# Tuning a nanobody against a YgjP-like metallopeptidase domain

Target, a YgjP-like metallopeptidase domain-containing protein from Eubacteriales: MLRARAKRELPARVAAYAAAMGVTPAGVRITSARTRFGSCNARNSLCFSCYLMANAQPAIDYVIVHELAHIRHKNHSAAFWAEVAKVFPDYRTRRAMLFMPALEKETM

Starting nanobody: QVQLVESGGGLVQAGGSLRLSCAASGSTSDIIIEGWYRQAPGKQRELVAAIIAKVYANYADSVKGRFTLSRDNAKNTVYLQMNSLKPEDTAVYYCNVLGVGDYWGQGTQVTVSS

The site is mostly helical. The nanobody's CDR1 rests on target Y17, A20 and F88, while CDR2 covers target A20, M21, K86 and V87. CDR3 meets target R13 and Y17, and framework L47 lies against target A19. All structures and outcomes here are computed, not measured.

Numbering is sequential along each chain rather than by an antibody scheme. Substitutions are always in the nanobody, and each trial is made from and compared with the best design so far.

## Trial 1: V55S/G99A

V55 in CDR2 has no steady target contact, and G99 in CDR3 hydrogen-bonds through its backbone to target R13. Following V55S/G99A, predicted binding is enhanced, and both substitutions are kept. The contacts stay the same and do not explain the gain, though alanine may stiffen the loop.

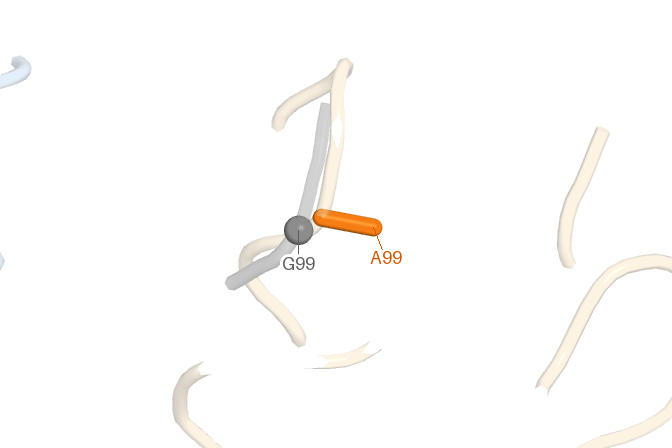
G99A, with no target residue near enough to draw; close-ups show old side chains in gray, new ones in orange and target residues in blue. Each close-up shows one of several predicted models, with close polar atoms joined by dashes; the text counts only contacts that most of the models share.

## Trial 2: I32T/N58R

I32 in CDR1 lies against target Y17 and F88, and N58 in CDR2 hydrogen-bonds to the backbone of target A19. What I32T/N58R does to predicted binding is weaken it, so the pair is dropped.

T32 adds a hydrogen bond to target Y17. R58 bonds to the backbone of target A20 and M21 but brings its positive charge near target R72, while the nanobody's A50 and I52 lose some packing. Repulsion and poorer fit may outweigh the new bonds.

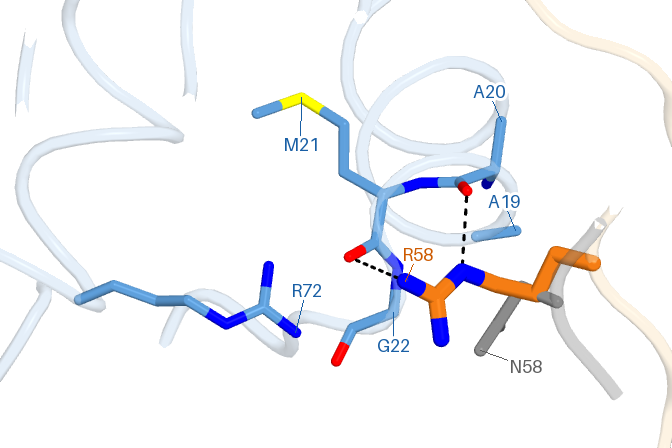
N58R with target A19, A20, M21, G22 and R72.

## Trial 3: A53G/Y56Q

In CDR2, A53 grazes target K86 and V87, and Y56 leans on target K86. The A53G/Y56Q pair enhances predicted affinity and is carried forward.

Neither new residue holds a steady contact. Nanobody I33 gains target A16, while I52 loses target M21. Trimming the loop may let the nanobody settle differently on the helix.

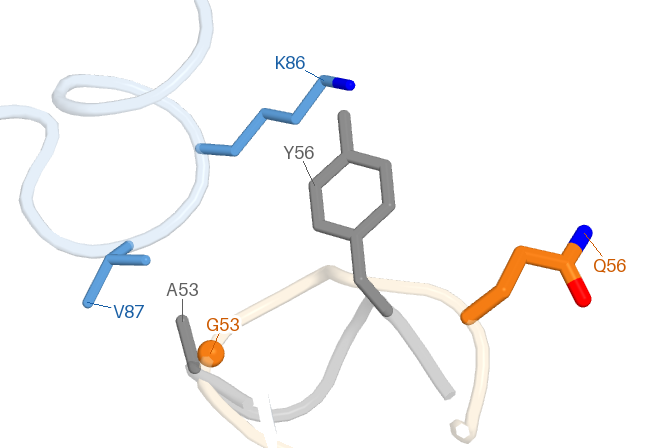
A53G/Y56Q with target K86 and V87.

## Trial 4: I32F/I52L/S55F

I32 contacts target Y17 and F88, I52 in CDR2 contacts target Y17, A20 and V87, and S55 brushes target K86. There is reason to expect that I32F/I52L/S55F makes binding much weaker, and it is discarded. No reliable placement emerges. Two added rings could crowd the interface, but the three effects cannot be separated.

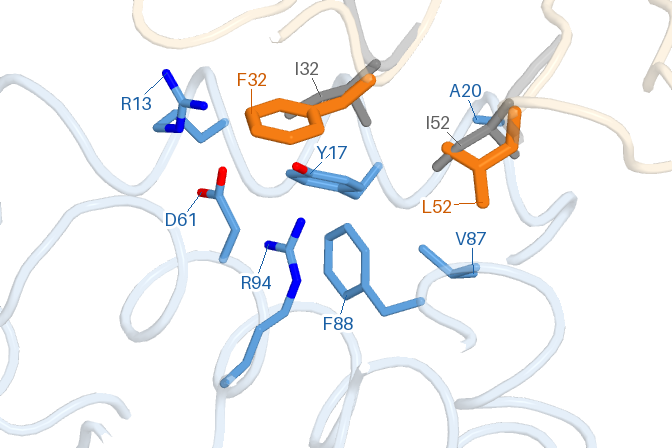
I52L and I32F with target R13, Y17, A20, D61, V87, F88 and R94.

## Trial 5: V100L/D102E

In CDR3, V100 hydrogen-bonds through its backbone to target R13, and D102 has no lasting contact. The predicted effect of V100L/D102E on binding is favorable, and both are retained.

L100 preserves the bond and reaches target Q57, while E102 just meets target A12 and A16. Each side chain is one carbon longer, which plausibly extends the interface at its edge.

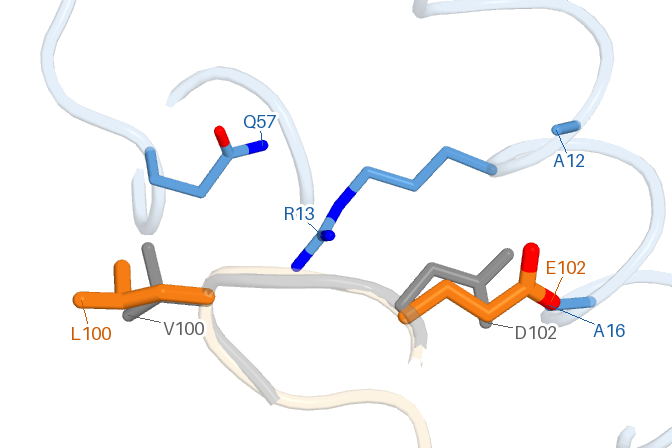
V100L/D102E with target A12, R13, A16 and Q57.

## Trial 6: I52L/L98P

I52 sits against target A20 and V87, and L98 in CDR3 spans target R13, A16 and Y17. Following I52L/L98P, predicted binding is greatly reduced, and the pair is rejected. The binding position becomes uncertain. Proline shortens the hydrophobic side chain and constrains the backbone beside the bonds to target R13, though I52L may also contribute.

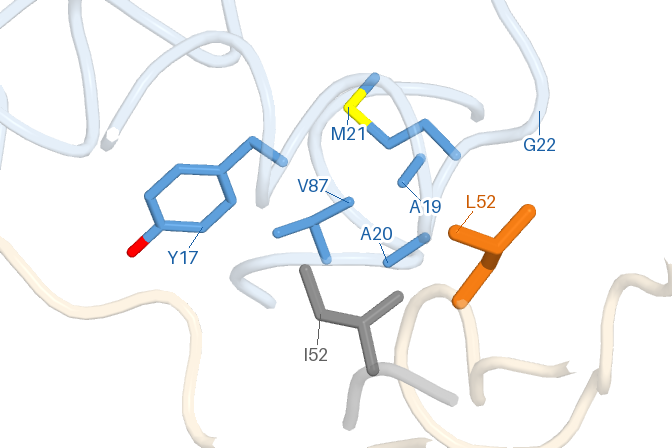
I52L overlaid on the earlier design's pose, with target Y17, A19, A20, M21, G22 and V87.

## Trial 7: S55T/A99I

S55 lightly touches target K86, and the A99 backbone bonds to target R13. What S55T/A99I does to modelled binding is weaken it sharply, so neither is kept. The complex has no dependable arrangement. Both new side chains branch next to the backbone, which may disfavor the loop shapes needed here.

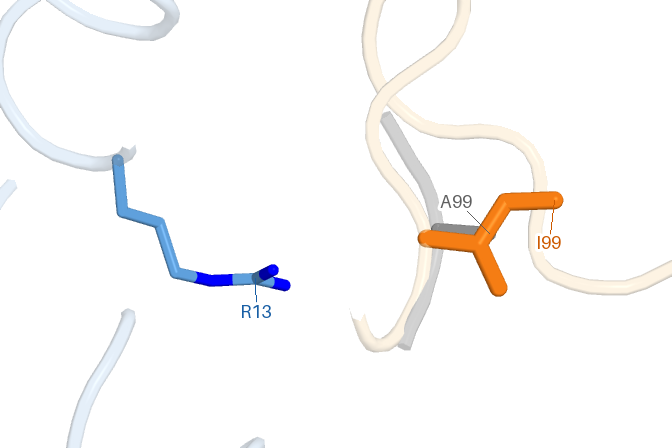
A99I overlaid on the earlier design's pose, with target R13.

## Trial 8: I33M/N58L/L98M

I33 in CDR1 covers target A16, Y17 and A20. N58 bonds to the target A19 backbone and touches target G22, while L98 contacts target R13, A16 and Y17. The I33M/N58L/L98M combination greatly reduces predicted affinity and is dropped.

No trustworthy pose results. Leucine cannot form asparagine's side-chain hydrogen bond, and flexible methionines may fit the helix less snugly than the branched residues they replace.

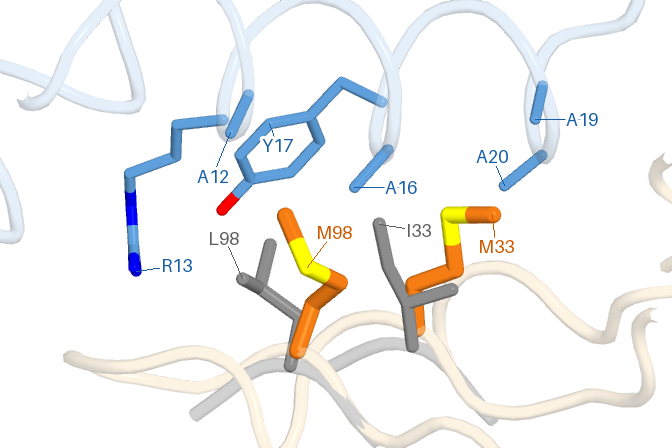
I33M and L98M overlaid on the earlier design's pose, with target A12, R13, A16, Y17, A19 and A20.

## Trial 9: I51L/N58F/L98I

I51 in CDR2 only skims target A20. N58 meets target A19 and G22, and L98 rests on target R13, A16 and Y17. There is reason to expect that I51L/N58F/L98I makes binding far weaker, and it is set aside.

The nanobody cannot be placed with confidence. As in trial 8, position 58 loses its polar group and position 98 changes shape, so either could be responsible, as could I51L.

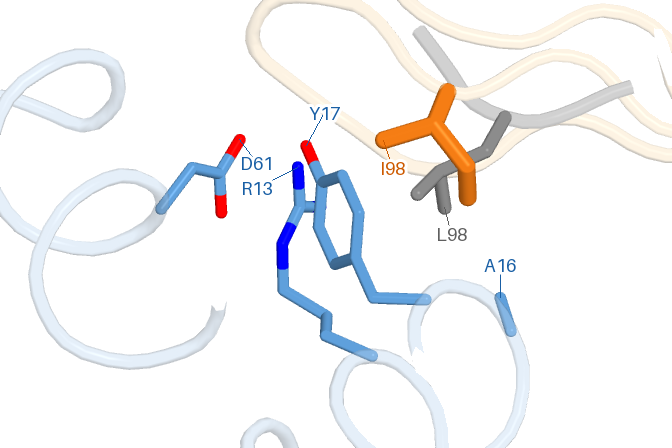
L98I with target R13, A16, Y17 and D61.

## Trial 10: I52L/G101T

I52 contacts target A20 and V87, and G101 in CDR3 grazes target R13. The predicted effect of I52L/G101T on binding is detrimental, and the pair is not adopted.

T101 remains peripheral. L52 adds target Y17 and nanobody A50 gains target A19, but L100 loses target Q57. Leucine's different branching may shift the nanobody, gaining contact in one place at a cost in another.

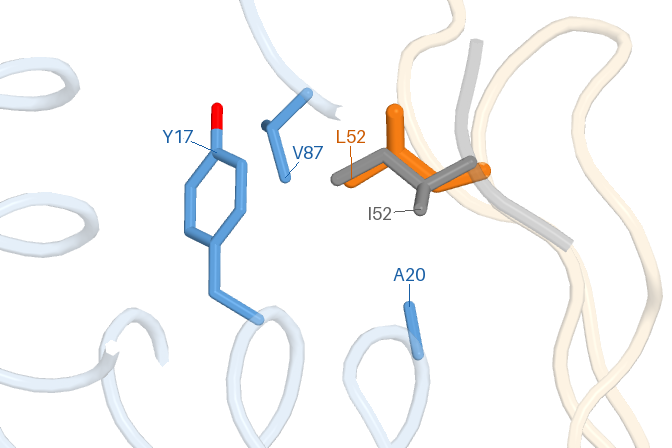
I52L with target Y17, A20 and V87.

## Trial 11: I32F/I33V

I32 rests on target Y17, and I33 on target A16, Y17 and A20. Following I32F/I33V, predicted binding is much reduced, and both are discarded. The model yields no credible pose. Phenylalanine may be too large beside target Y17, or valine too short to fill the space over the target's alanines.

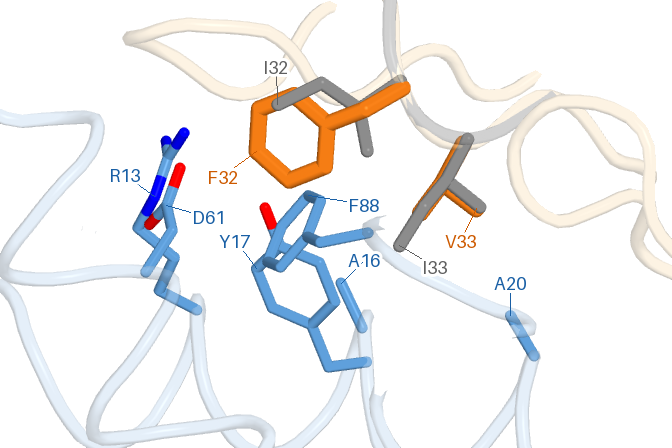
I32F/I33V overlaid on the earlier design's pose, with target R13, A16, Y17, A20, D61 and F88.

## Trial 12: I33L/S55T

I33 lies across target A16, Y17 and A20, while S55 brushes target K86. What I33L/S55T does to predicted binding is weaken it severely, so it is rejected. The docking is unresolved. Leucine matches isoleucine in size, suggesting that shape matters at 33, but S55T also appeared in trial 7 and could be the cause.

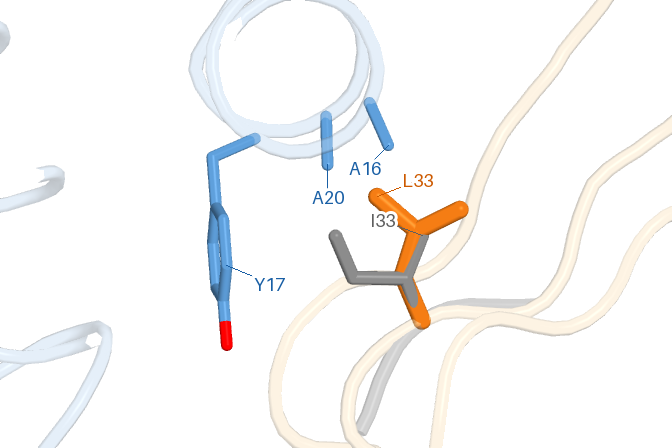
I33L overlaid on the earlier design's pose, with target A16, Y17 and A20.

## Trial 13: I33V/A99V/L100W

I33 contacts target A16, Y17 and A20. The A99 and L100 backbones bond to target R13, and L100 also touches target Q57. The I33V/A99V/L100W combination sharply reduces predicted affinity and is dropped.

Again no placement is reliable. Valine at 33, branching at 99 and a bulky tryptophan at 100 are all plausible liabilities.

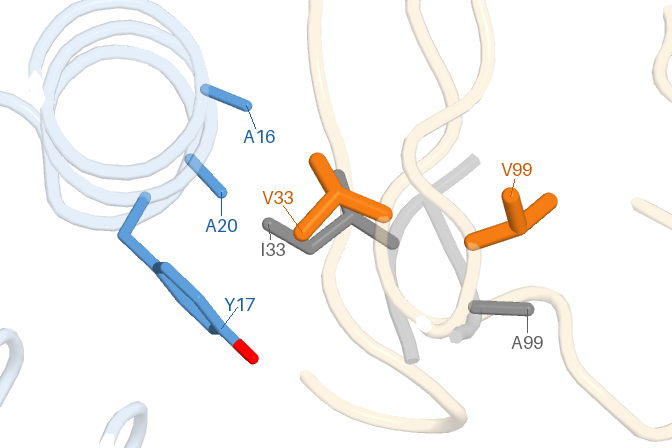
I33V and A99V with target A16, Y17 and A20.

## Trial 14: I32V/G101L

I32 leans on target Y17, and G101 skims target R13. There is reason to expect that I32V/G101L makes binding neither appreciably stronger nor weaker, so the best design so far stands.

V32 makes only glancing contact with target R13, Y17 and D61, as does L101 with target R13. Nanobody N58 trades target G22 for A20, and L98 loses target A16. Position 32 apparently tolerates a smaller residue, and 101 a larger one.

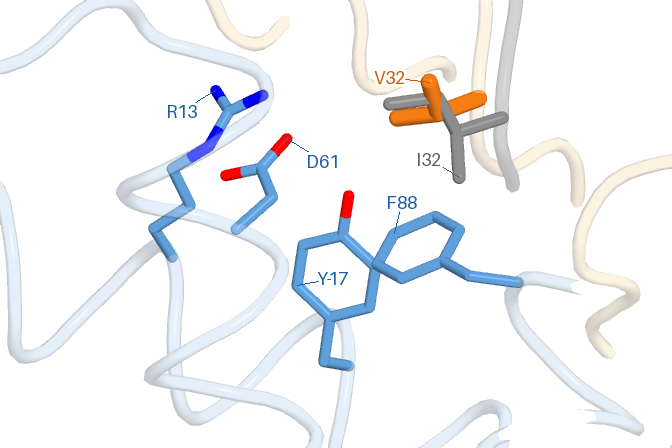
I32V with target R13, Y17, D61 and F88.

## Trial 15: I33L/I52L

I33 and I52 both contact target A20, with I33 also on target A16 and Y17, and I52 on target V87. The predicted effect of I33L/I52L on binding is strongly detrimental, and neither is kept.

L33 loses target A20, although L52 gains target Y17 and nanobody A50 gains target A19. I52L cost less when paired with G101T, which suggests that isoleucine's fit at 33 matters.

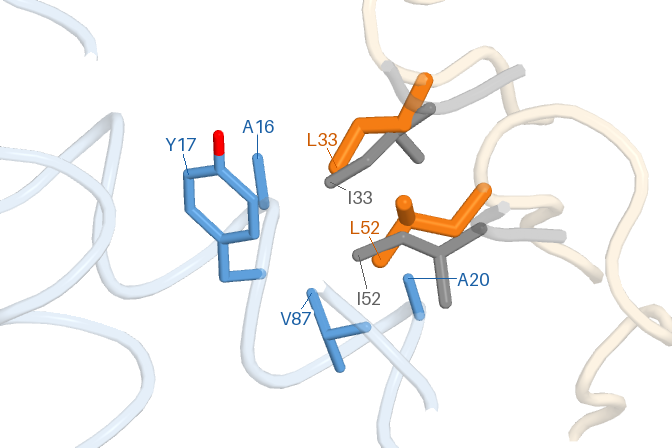
I52L and I33L with target A16, Y17, A20 and V87.

## Trial 16: I32T/I52A/G101K

I32 contacts target Y17, I52 contacts target A20 and V87, and G101 grazes target R13. Following I32T/I52A/G101K, predicted binding is enhanced, and all three are carried forward.

T32 hydrogen-bonds to target Y17 and packs against both that ring and target F88. A52 keeps only target V87, K101 stays peripheral, and L98 loses target A16. Nanobody K54 and S55 now form backbone-to-backbone hydrogen bonds with target K86, perhaps because the smaller residue at 52 lets CDR2 approach. The result also points to N58R as the liability in trial 2, although the backgrounds differ.

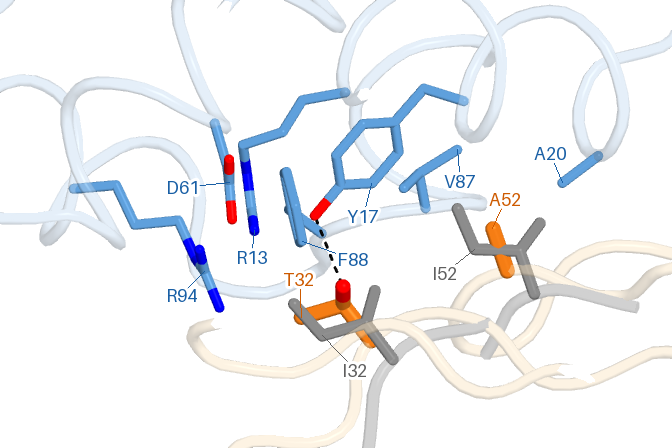
I32T and I52A with target R13, Y17, A20, D61, V87, F88 and R94.

## Trial 17: A52I/G53H/A99N

A52 rests on target V87, G53 brushes target K86 and V87, and the A99 backbone bonds to target R13. What A52I/G53H/A99N does to predicted binding is weaken it greatly, so it is discarded.

I52 regains target A20, H53 finds no steady partner, and N99 keeps the backbone bond. However, the hydrogen bonds from T32 to target Y17 and from K54 and S55 to target K86 vanish. Added bulk at 52 and 53 probably holds CDR2 away.

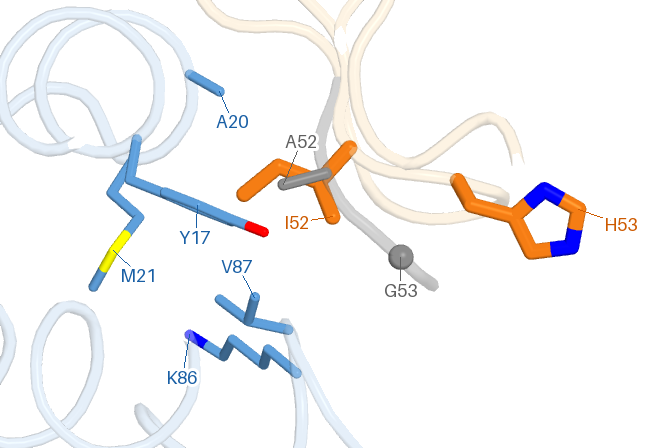
A52I and G53H with target Y17, A20, M21, K86 and V87.

## Trial 18: K54P/A57I

In CDR2, K54 bonds to the target K86 backbone and lies against target P89, while A57 has no steady contact. The K54P/A57I pair enhances predicted affinity and is kept.

P54 retains target P89 but lacks the backbone NH to donate a hydrogen bond, and I57 just reaches target A20. Nanobody S55 exchanges packing on target K86 for another bond to its backbone. Q56 now bonds to the target A20 backbone and contacts target M21. Proline may fix the loop in a shape that suits these neighbors, though its effect is not separated from that of A57I.

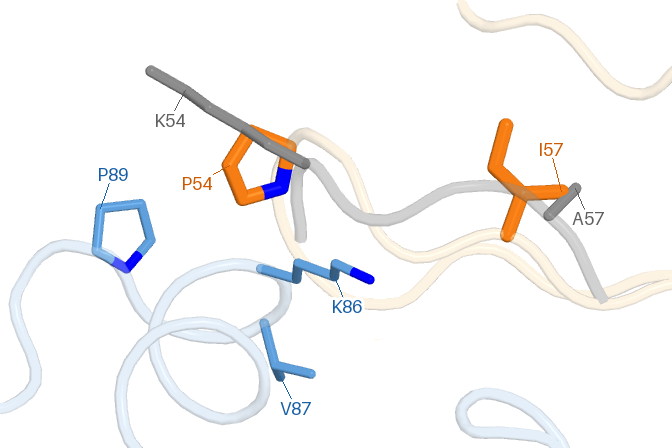
K54P/A57I with target K86, V87 and P89.

## What this target wants

The best design overall comes from trial 18, with a confidently modelled interface and far better predicted binding than the start.

Final nanobody: QVQLVESGGGLVQAGGSLRLSCAASGSTSDITIEGWYRQAPGKQRELVAAIAGPSQINYADSVKGRFTLSRDNAKNTVYLQMNSLKPEDTAVYYCNVLALKEYWGQGTQVTVSS

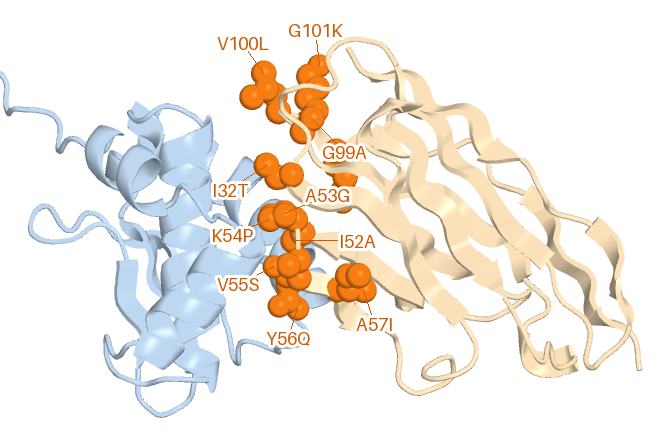
The final complex, with the target pale blue, the nanobody pale orange and side chains that differ from the start as orange spheres.

Because substitutions came in groups, individual preferences are inferences. Over the target helix carrying R13, Y17, A19 and A20, the predictions favor closely fitting hydrophobic side chains: I33 and L98, supported by L47 and A50. Beside target Y17 and F88, they favor a small threonine at 32 that can both pack and hydrogen-bond.

In CDR2, they favor small residues at 52 and 53, with proline at 54 against target P89. Neutral polar S55, Q56 and N58 bond to the target backbone at K86, A20 and A19, respectively. In CDR3, the backbones of A99 and L100 hold target R13, and leucine reaches target Q57. Position 101 appears permissive.

The predictions argue against replacing I33 or L98, even with similar residues. They also disfavor phenylalanine at 32, leucine at 52, threonine or phenylalanine at 55, and anything larger than alanine at 99. At 58, they suggest avoiding both hydrophobic residues and a positive charge near target R72.